User: The target is a DUF2141 domain-containing protein from the Bacteroidota/Chlorobiota group.

Target sequence: MKRQFLSILFLLFFVGVFSQTHSLTLEIKGCDNSGGNLMIAGFKGAKDFNKKENSAFNKSEKVENSTLKLSFHNIEEGDYAIAIYHDQNLDNKLNLNQIGIPIEGFGFSGNYSIFKRPKFKDCSFTIRNDTTIVINMHYLWN

Starting nanobody, numbered sequentially: EVQLVESGGGLVQAGGSLRLSCVASGITISNSILAWYRQPPGNERDWVATIIKDEIEYADSVKGRFTVSRDNAKNTLYLQMNSLEPEDTATYYCWDFRLDIWGQGTLVTVSS

Predicted starting complex, target first:
Amino acid sequence: MKRQFLSILFLLFFVGVFSQTHSLTLEIKGCDNSGGNLMIAGFKGAKDFNKKENSAFNKSEKVENSTLKLSFHNIEEGDYAIAIYHDQNLDNKLNLNQIGIPIEGFGFSGNYSIFKRPKFKDCSFTIRNDTTIVINMHYLWN
Amino acid sequence: EVQLVESGGGLVQAGGSLRLSCVASGITISNSILAWYRQPPGNERDWVATIIKDEIEYADSVKGRFTVSRDNAKNTLYLQMNSLEPEDTATYYCWDFRLDIWGQGTLVTVSS
């Protein structure tokens, strides 16, 4: 056998490195049971979180209870921040210039202030294994 | 189109006062969560104050010197700044929480 054939065969036996992925479970509390959907998005890193663009995962979930529990699968390890937006009017738009319409609810992961613009570093958490986090909703105009 | 437009910045001596305005169009400020931020030269934007309904929270560095108010008829948010210090030198921005939009900013320079 030629030595080149053994070299090619050795490369074909390379053991692949697993891409570590995990489940993320969200327990979302304090939902206003007035109907509508929660718009849930997870962001990997500050750039995407601060712009609310290019989510790593997202889901829309109908609000039927004050507490929702849902899961995301195959999430890569890393630092994430989650933003939740309650679309109570089901129009996927902010209701600008409308008077008397309920203010939409929001929630973020981590330890942030409702008085400040949420930053990734204040909202971030680490996924290194199957992870459960709790997010509280806020409705500041109720 | 939604816009926030700040004005009222300028040069003032330490101990002086200024009133900043943020005029909103395309939104109604009485239904908004609004904040003032400032960006000192060469630094990141720092939180100054937030108004939610009738509740106002201030950064510790400005408590007792700065006052936030609204004029709903003019759709305008105000920041009254008293007892100004050189450390208050910054570009001041208003920010809308729901839309995550900023005004263009107004520069305040406090000379010693």

Expert: All structures and binding outcomes here come from computational prediction, not measurement.

User: The first variant changes the binder's Ile27 to Pro and Thr50 to Ile. Ile27 has no steady contact, while Thr50 packs against target Phe115 and hydrogen-bonds to its backbone. Is binding diminished?

Expert: Yes, predicted binding is greatly diminished, and no reliable pose emerges. Isoleucine lacks threonine's hydroxyl and proline may distort CDR1, so either could be responsible.

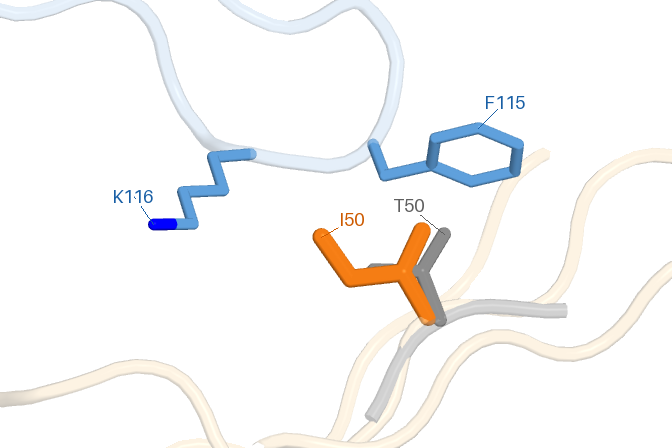
Thr50 to Ile, overlaid on the earlier pose near Phe115 and Lys116, with the old side chain gray, the new one orange and target residues blue. Only one of the repeated predictions is pictured each time, with dashes for its possible hydrogen bonds; the text goes by what most predictions agree on, which may be fewer bonds.

User: Arg98 in CDR3 grazes target Ile103 and Trp141. Can you tell me if Arg98 to Ala weakens binding?

Expert: It is predicted to strengthen it, making this the best design so far. Ala98 packs against target Ile103, and that hydrophobic surface probably suits a methyl group better than a long, charged side chain.

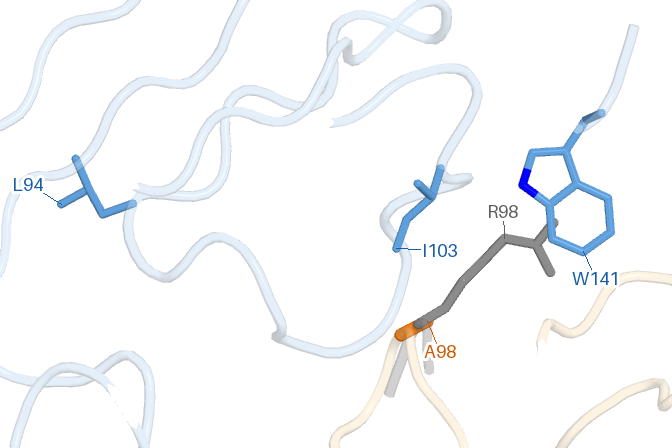
Arg98 to Ala, near target Leu94, Ile103 and Trp141.

User: Glu57 rests against target Phe115, and Trp95 against target Lys116 and Arg117. Do Glu57 to Gln and Trp95 to Gln make the association less stable?

Expert: Yes, far less stable in the prediction, with no dependable pose. Glutamine probably cannot replace the broad ring supporting those long target side chains, though neither mutation is tested alone.

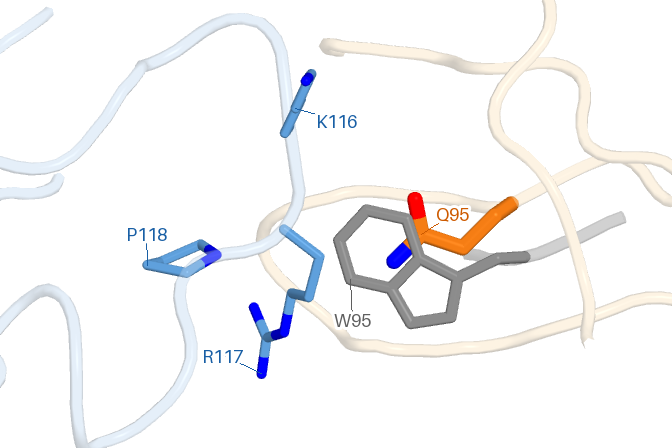
Trp95 to Gln, near target Lys116, Arg117 and Pro118.

User: Ser32 brushes target Trp141, and Asp100 forms a salt bridge with target Arg117. Could Ser32 to Asp with Asp100 to Asn cost the binder some grip?

Expert: Yes, the modelled grip loosens sharply. Asp32 still only brushes Trp141, while Asn100 hydrogen-bonds to Arg117. Losing the charge pairing plausibly hurts, and a new contact between binder Ile52 and target Ile114 does not compensate.

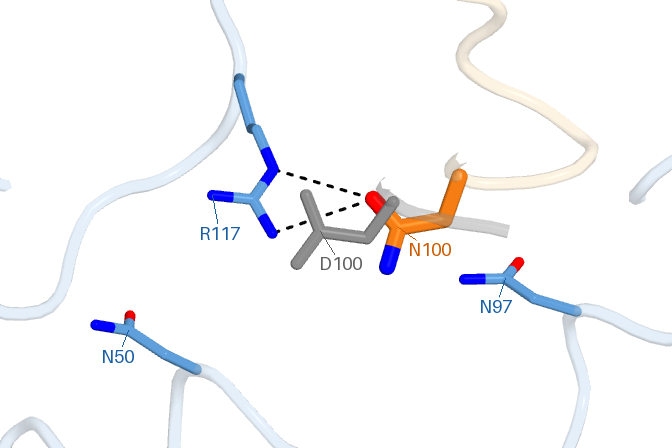
Asp100 to Asn, near target Asn50, Asn97 and Arg117.

User: Do Ile33 to Leu and Asp100 to Glu make a weaker binder? Ile33 lies against target Trp141, and Asp100 pairs with target Arg117.

Expert: Yes, a much weaker one is predicted. Leu33 contacts target Leu140 instead, binder Ile52 gains target Ile114, and Glu100 pairs with target Lys52 rather than Arg117. Length may therefore matter alongside charge at 100, although Leu33 could share the blame.

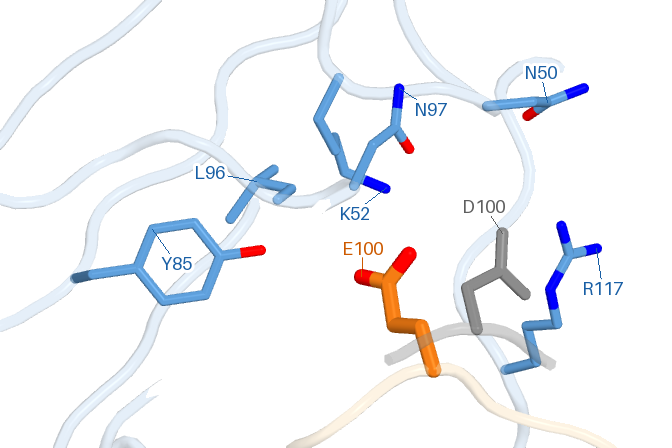
Asp100 to Glu, near target Lys52 and Arg117.

User: Is binding diminished by Glu57 to Trp and Asp100 to Tyr, which replace the acids contacting target Phe115 and Arg117?

Expert: Yes, computed binding falls steeply, leaving no trustworthy pose. Tyrosine cannot form the salt bridge, and either bulky ring might crowd the interface.

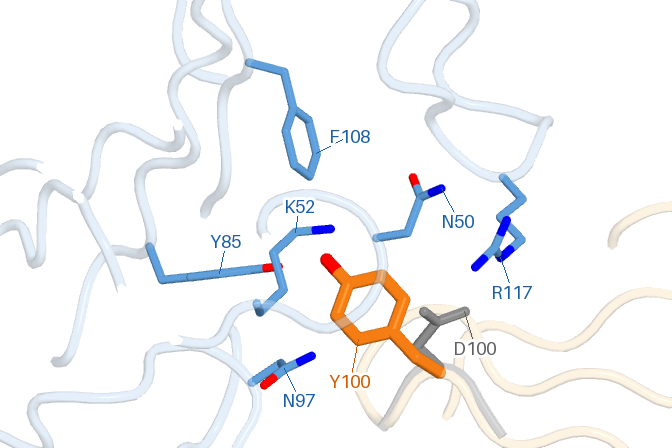
Asp100 to Tyr, overlaid on the earlier pose near target Lys52, Tyr85 and Arg117.

User: In CDR2, Ile52 packs against target Phe115 and Leu140, and Lys53 against target Trp141. I wonder whether Ile52 to Leu with Lys53 to Glu weakens the binder.

Expert: Yes, considerably, according to the prediction. The pose shifts, with Leu52 only skimming target Ile114 and Phe115, and Glu53 skimming Leu140. Leucine's different branching may fit poorly, and glutamate may suit the tryptophan ring less than lysine does.

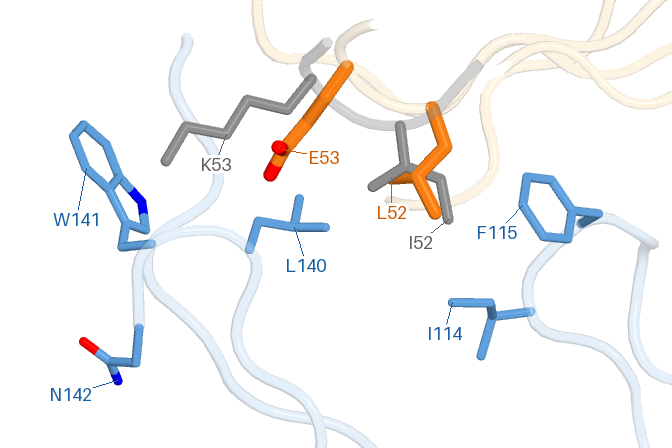
Ile52 to Leu and Lys53 to Glu, near target Phe115, Leu140 and Trp141.

User: Does Asp100 to Ser alone, at the salt bridge to target Arg117, destabilize the association?

Expert: Yes, the predicted association is far less stable, and no convincing pose remains. This isolates position 100: a small polar group apparently cannot substitute for the carboxylate, consistent with the earlier replacements.

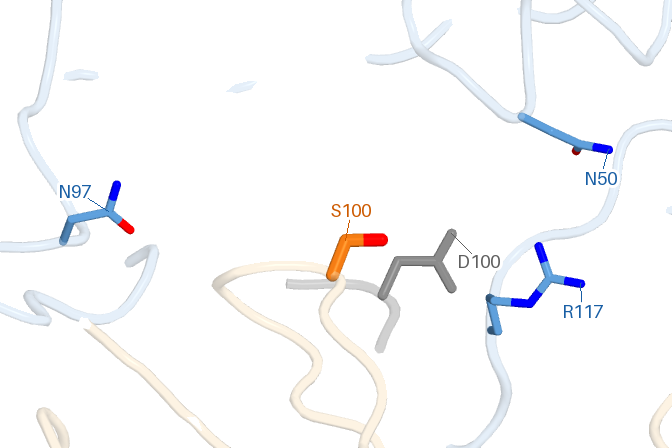
Asp100 to Ser, near target Asn50, Asn97 and Arg117.

User: Could Ile33 to Val and Thr50 to Gln loosen the grip? Ile33 contacts target Trp141, and Thr50 holds the backbone of target Phe115.

Expert: Yes, the expected grip is far looser, without a settled pose. Glutamine can hydrogen-bond but may be too long here, while valine offers less packing surface.

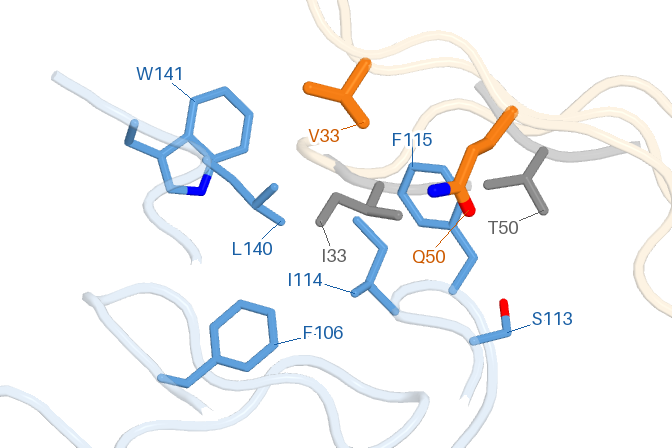
Thr50 to Gln and Ile33 to Val, near target Phe115, Leu140 and Trp141.

User: Glu57 leans on target Phe115. Does Glu57 to Thr make a weaker binder?

Expert: No, predicted binding is about the same, so the best design so far keeps Glu57. Thr57 also packs against Phe115, although binder Glu55 loses its contact with that ring. The charge at 57 seems dispensable.

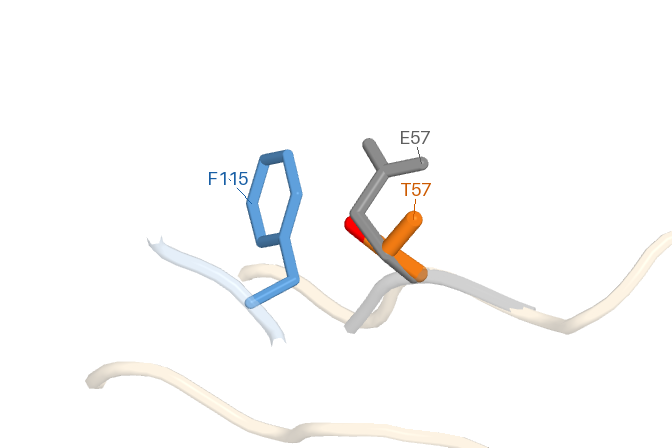
Glu57 to Thr, beside target Phe115.

User: Ile33 touches target Trp141, and Glu55 touches target Phe115. Is binding diminished with Ile33 to Phe and Glu55 to Lys?

Expert: No, it is predicted to be enhanced, and both mutations join the best design so far. Phe33 packs against Phe115, Lys55 has no steady contact, and the backbone of binder Asn31 gains a hydrogen bond to Trp141. Aromatic packing is a plausible reason, but the two contributions cannot be separated.

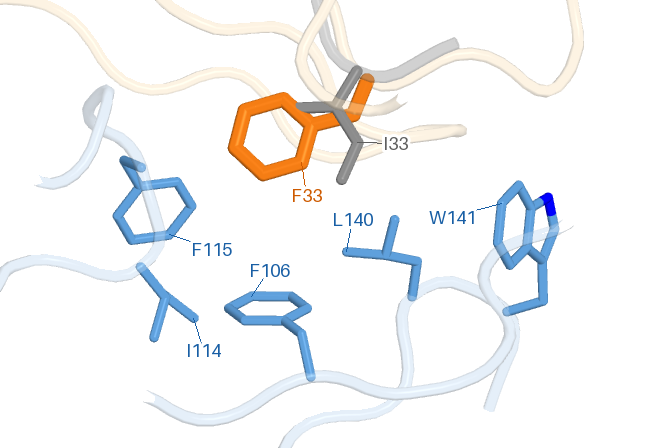
Ile33 to Phe, near target Phe106, Phe115 and Trp141.

User: Thr50 hydrogen-bonds to the backbone of target Phe115, and Ile52 contacts that residue and target Leu140. Can you say whether Thr50 to Val with Ile52 to Leu weakens binding?

Expert: Yes, the prediction is much weaker, with no clear pose. Valine matches threonine's shape without its hydroxyl, suggesting that the hydrogen bond matters. However, Leu52 also appears in an earlier variant that fares badly.

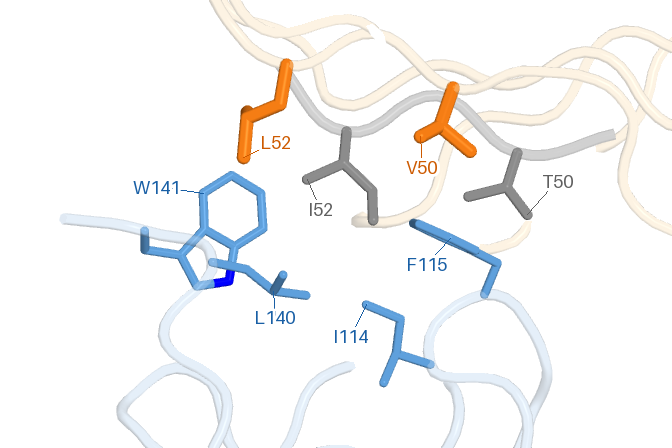
Ile52 to Leu and Thr50 to Val, near target Ile114, Phe115 and Leu140.

User: Ile52 and Glu57 both meet target Phe115, and Ile52 also meets target Leu140. Do Ile52 to Asn and Glu57 to Asp make the association less stable?

Expert: Yes, modelled stability drops greatly, and the pose is uncertain. Asparagine puts a polar amide against hydrophobic residues, a likely penalty, and the shorter Asp57 may add to it.

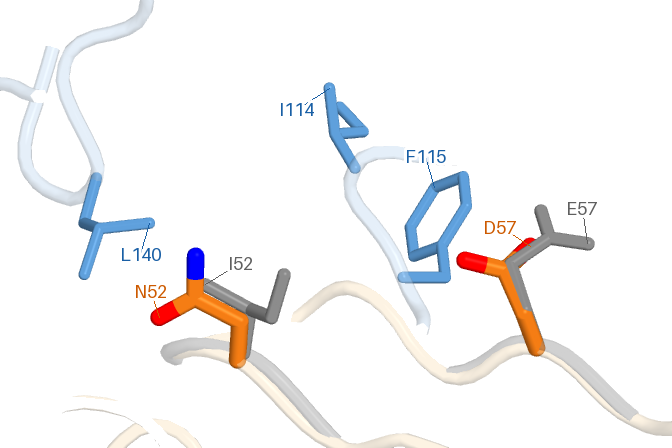
Ile52 to Asn and Glu57 to Asp, overlaid on the earlier pose near target Phe115 and Leu140.

User: Glu57 contacts target Phe115, and Phe97 sits against target Phe106 and Phe108. Could Glu57 to Val with Phe97 to Asn cost some grip?

Expert: Yes, the predicted grip loosens. Val57 keeps the Phe115 contact, but Asn97 has no steady partner, so lost aromatic packing is the likelier cause. Binder Trp47 also loses its hydrogen bond to the Phe115 backbone, while binder Glu44 gains a salt bridge with target Lys119.

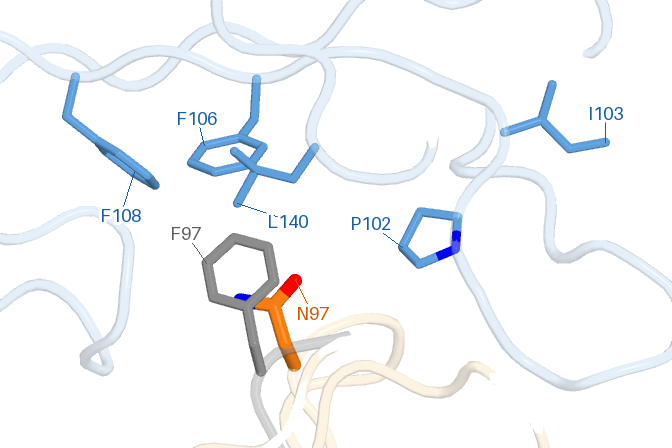
Phe97 to Asn, near target Ile103, Phe106 and Phe108.

User: Phe33 packs against target Phe115, and Ala98 now only grazes target Leu96 and Ile103. Do Phe33 to Val and Ala98 to Trp make a weaker binder?

Expert: Yes, a weaker one is expected. Trp98 packs against target Ile103 and Phe106, but Val33 hardly reaches target Leu140. The added packing may not repay the ring lost at 33, or tryptophan may itself fit awkwardly.

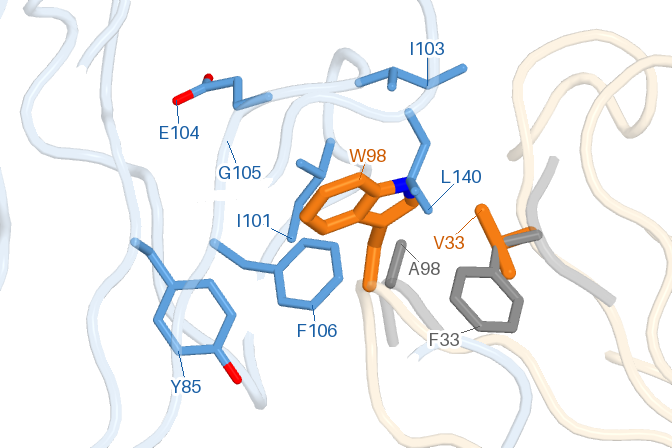
Ala98 to Trp and Phe33 to Val, near target Ile103, Phe106 and Leu140.

User: Ser32 has no steady contact, and Ile52 lies against target Phe115 and Leu140. Is binding diminished by Ser32 to Arg and Ile52 to Val?

Expert: No, predicted binding is enhanced, and both mutations are kept. Arg32 only brushes target Trp141, while Val52 packs against Leu140 and Trp141. Binder Lys55 gains hydrogen bonds to the backbones of target Leu140 and Asn142, and binder Phe97 reaches Trp141. The smaller valine may let CDR2 settle closer, though Arg32 could contribute.

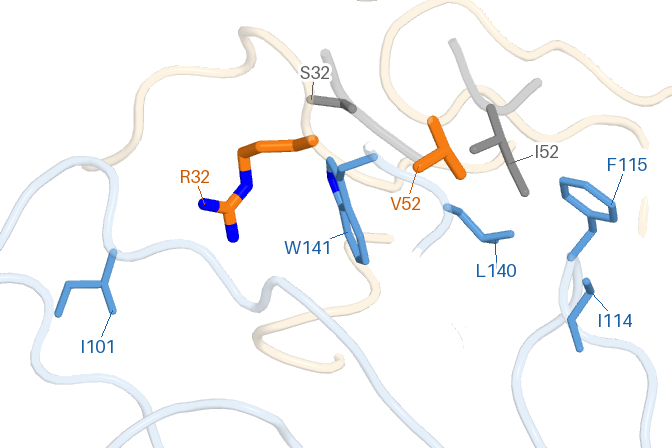
Ile52 to Val and Ser32 to Arg, near target Phe115, Leu140 and Trp141.

User: Which design is best overall?

Expert: The one combining Ser32 to Arg, Ile33 to Phe, Ile52 to Val, Glu55 to Lys and Arg98 to Ala. It is predicted to bind far better than the start, with a confidently modelled interface.

Final sequence: EVQLVESGGGLVQAGGSLRLSCVASGITISNRFLAWYRQPPGNERDWVATIVKDKIEYADSVKGRFTVSRDNAKNTLYLQMNSLEPEDTATYYCWDFALDIWGQGTLVTVSS

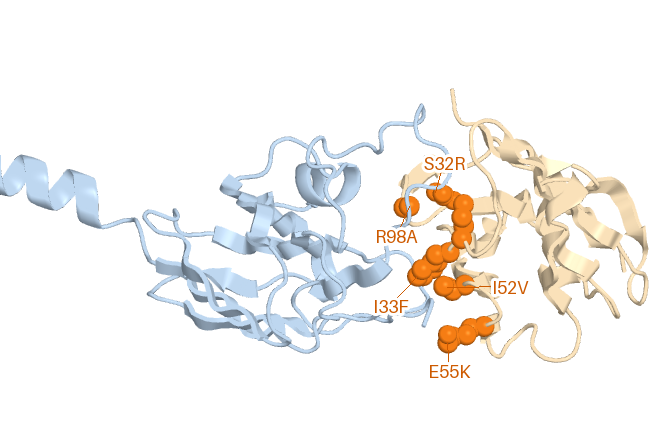
The final complex, with the target pale blue, the binder pale orange and side chains that differ from the start as orange spheres.

User: What does this target want from a binder?

Expert: The predictions favor aromatic rings at binder positions 33 and 97, against the target patch of Tyr85, Phe106, Phe108, Phe115 and Trp141. They also favor a compact, beta-branched hydrophobic residue at 52 and alanine at 98. Binder Lys53 and Lys55 hydrogen-bond to the backbone at the target's C-terminus, while position 57 tolerates threonine.

Around target Arg117, they favor Asp100 for the salt bridge, supported by packing from binder Trp95 and Trp102 and a hydrogen bond from binder Tyr37. Binder Thr50 suits the backbone of target Phe115.

The clearest thing to avoid is replacing Asp100. Replacing Thr50, removing the rings at 33, 95 or 97, and putting leucine or asparagine at 52 also look unfavorable, though that evidence comes from paired mutations.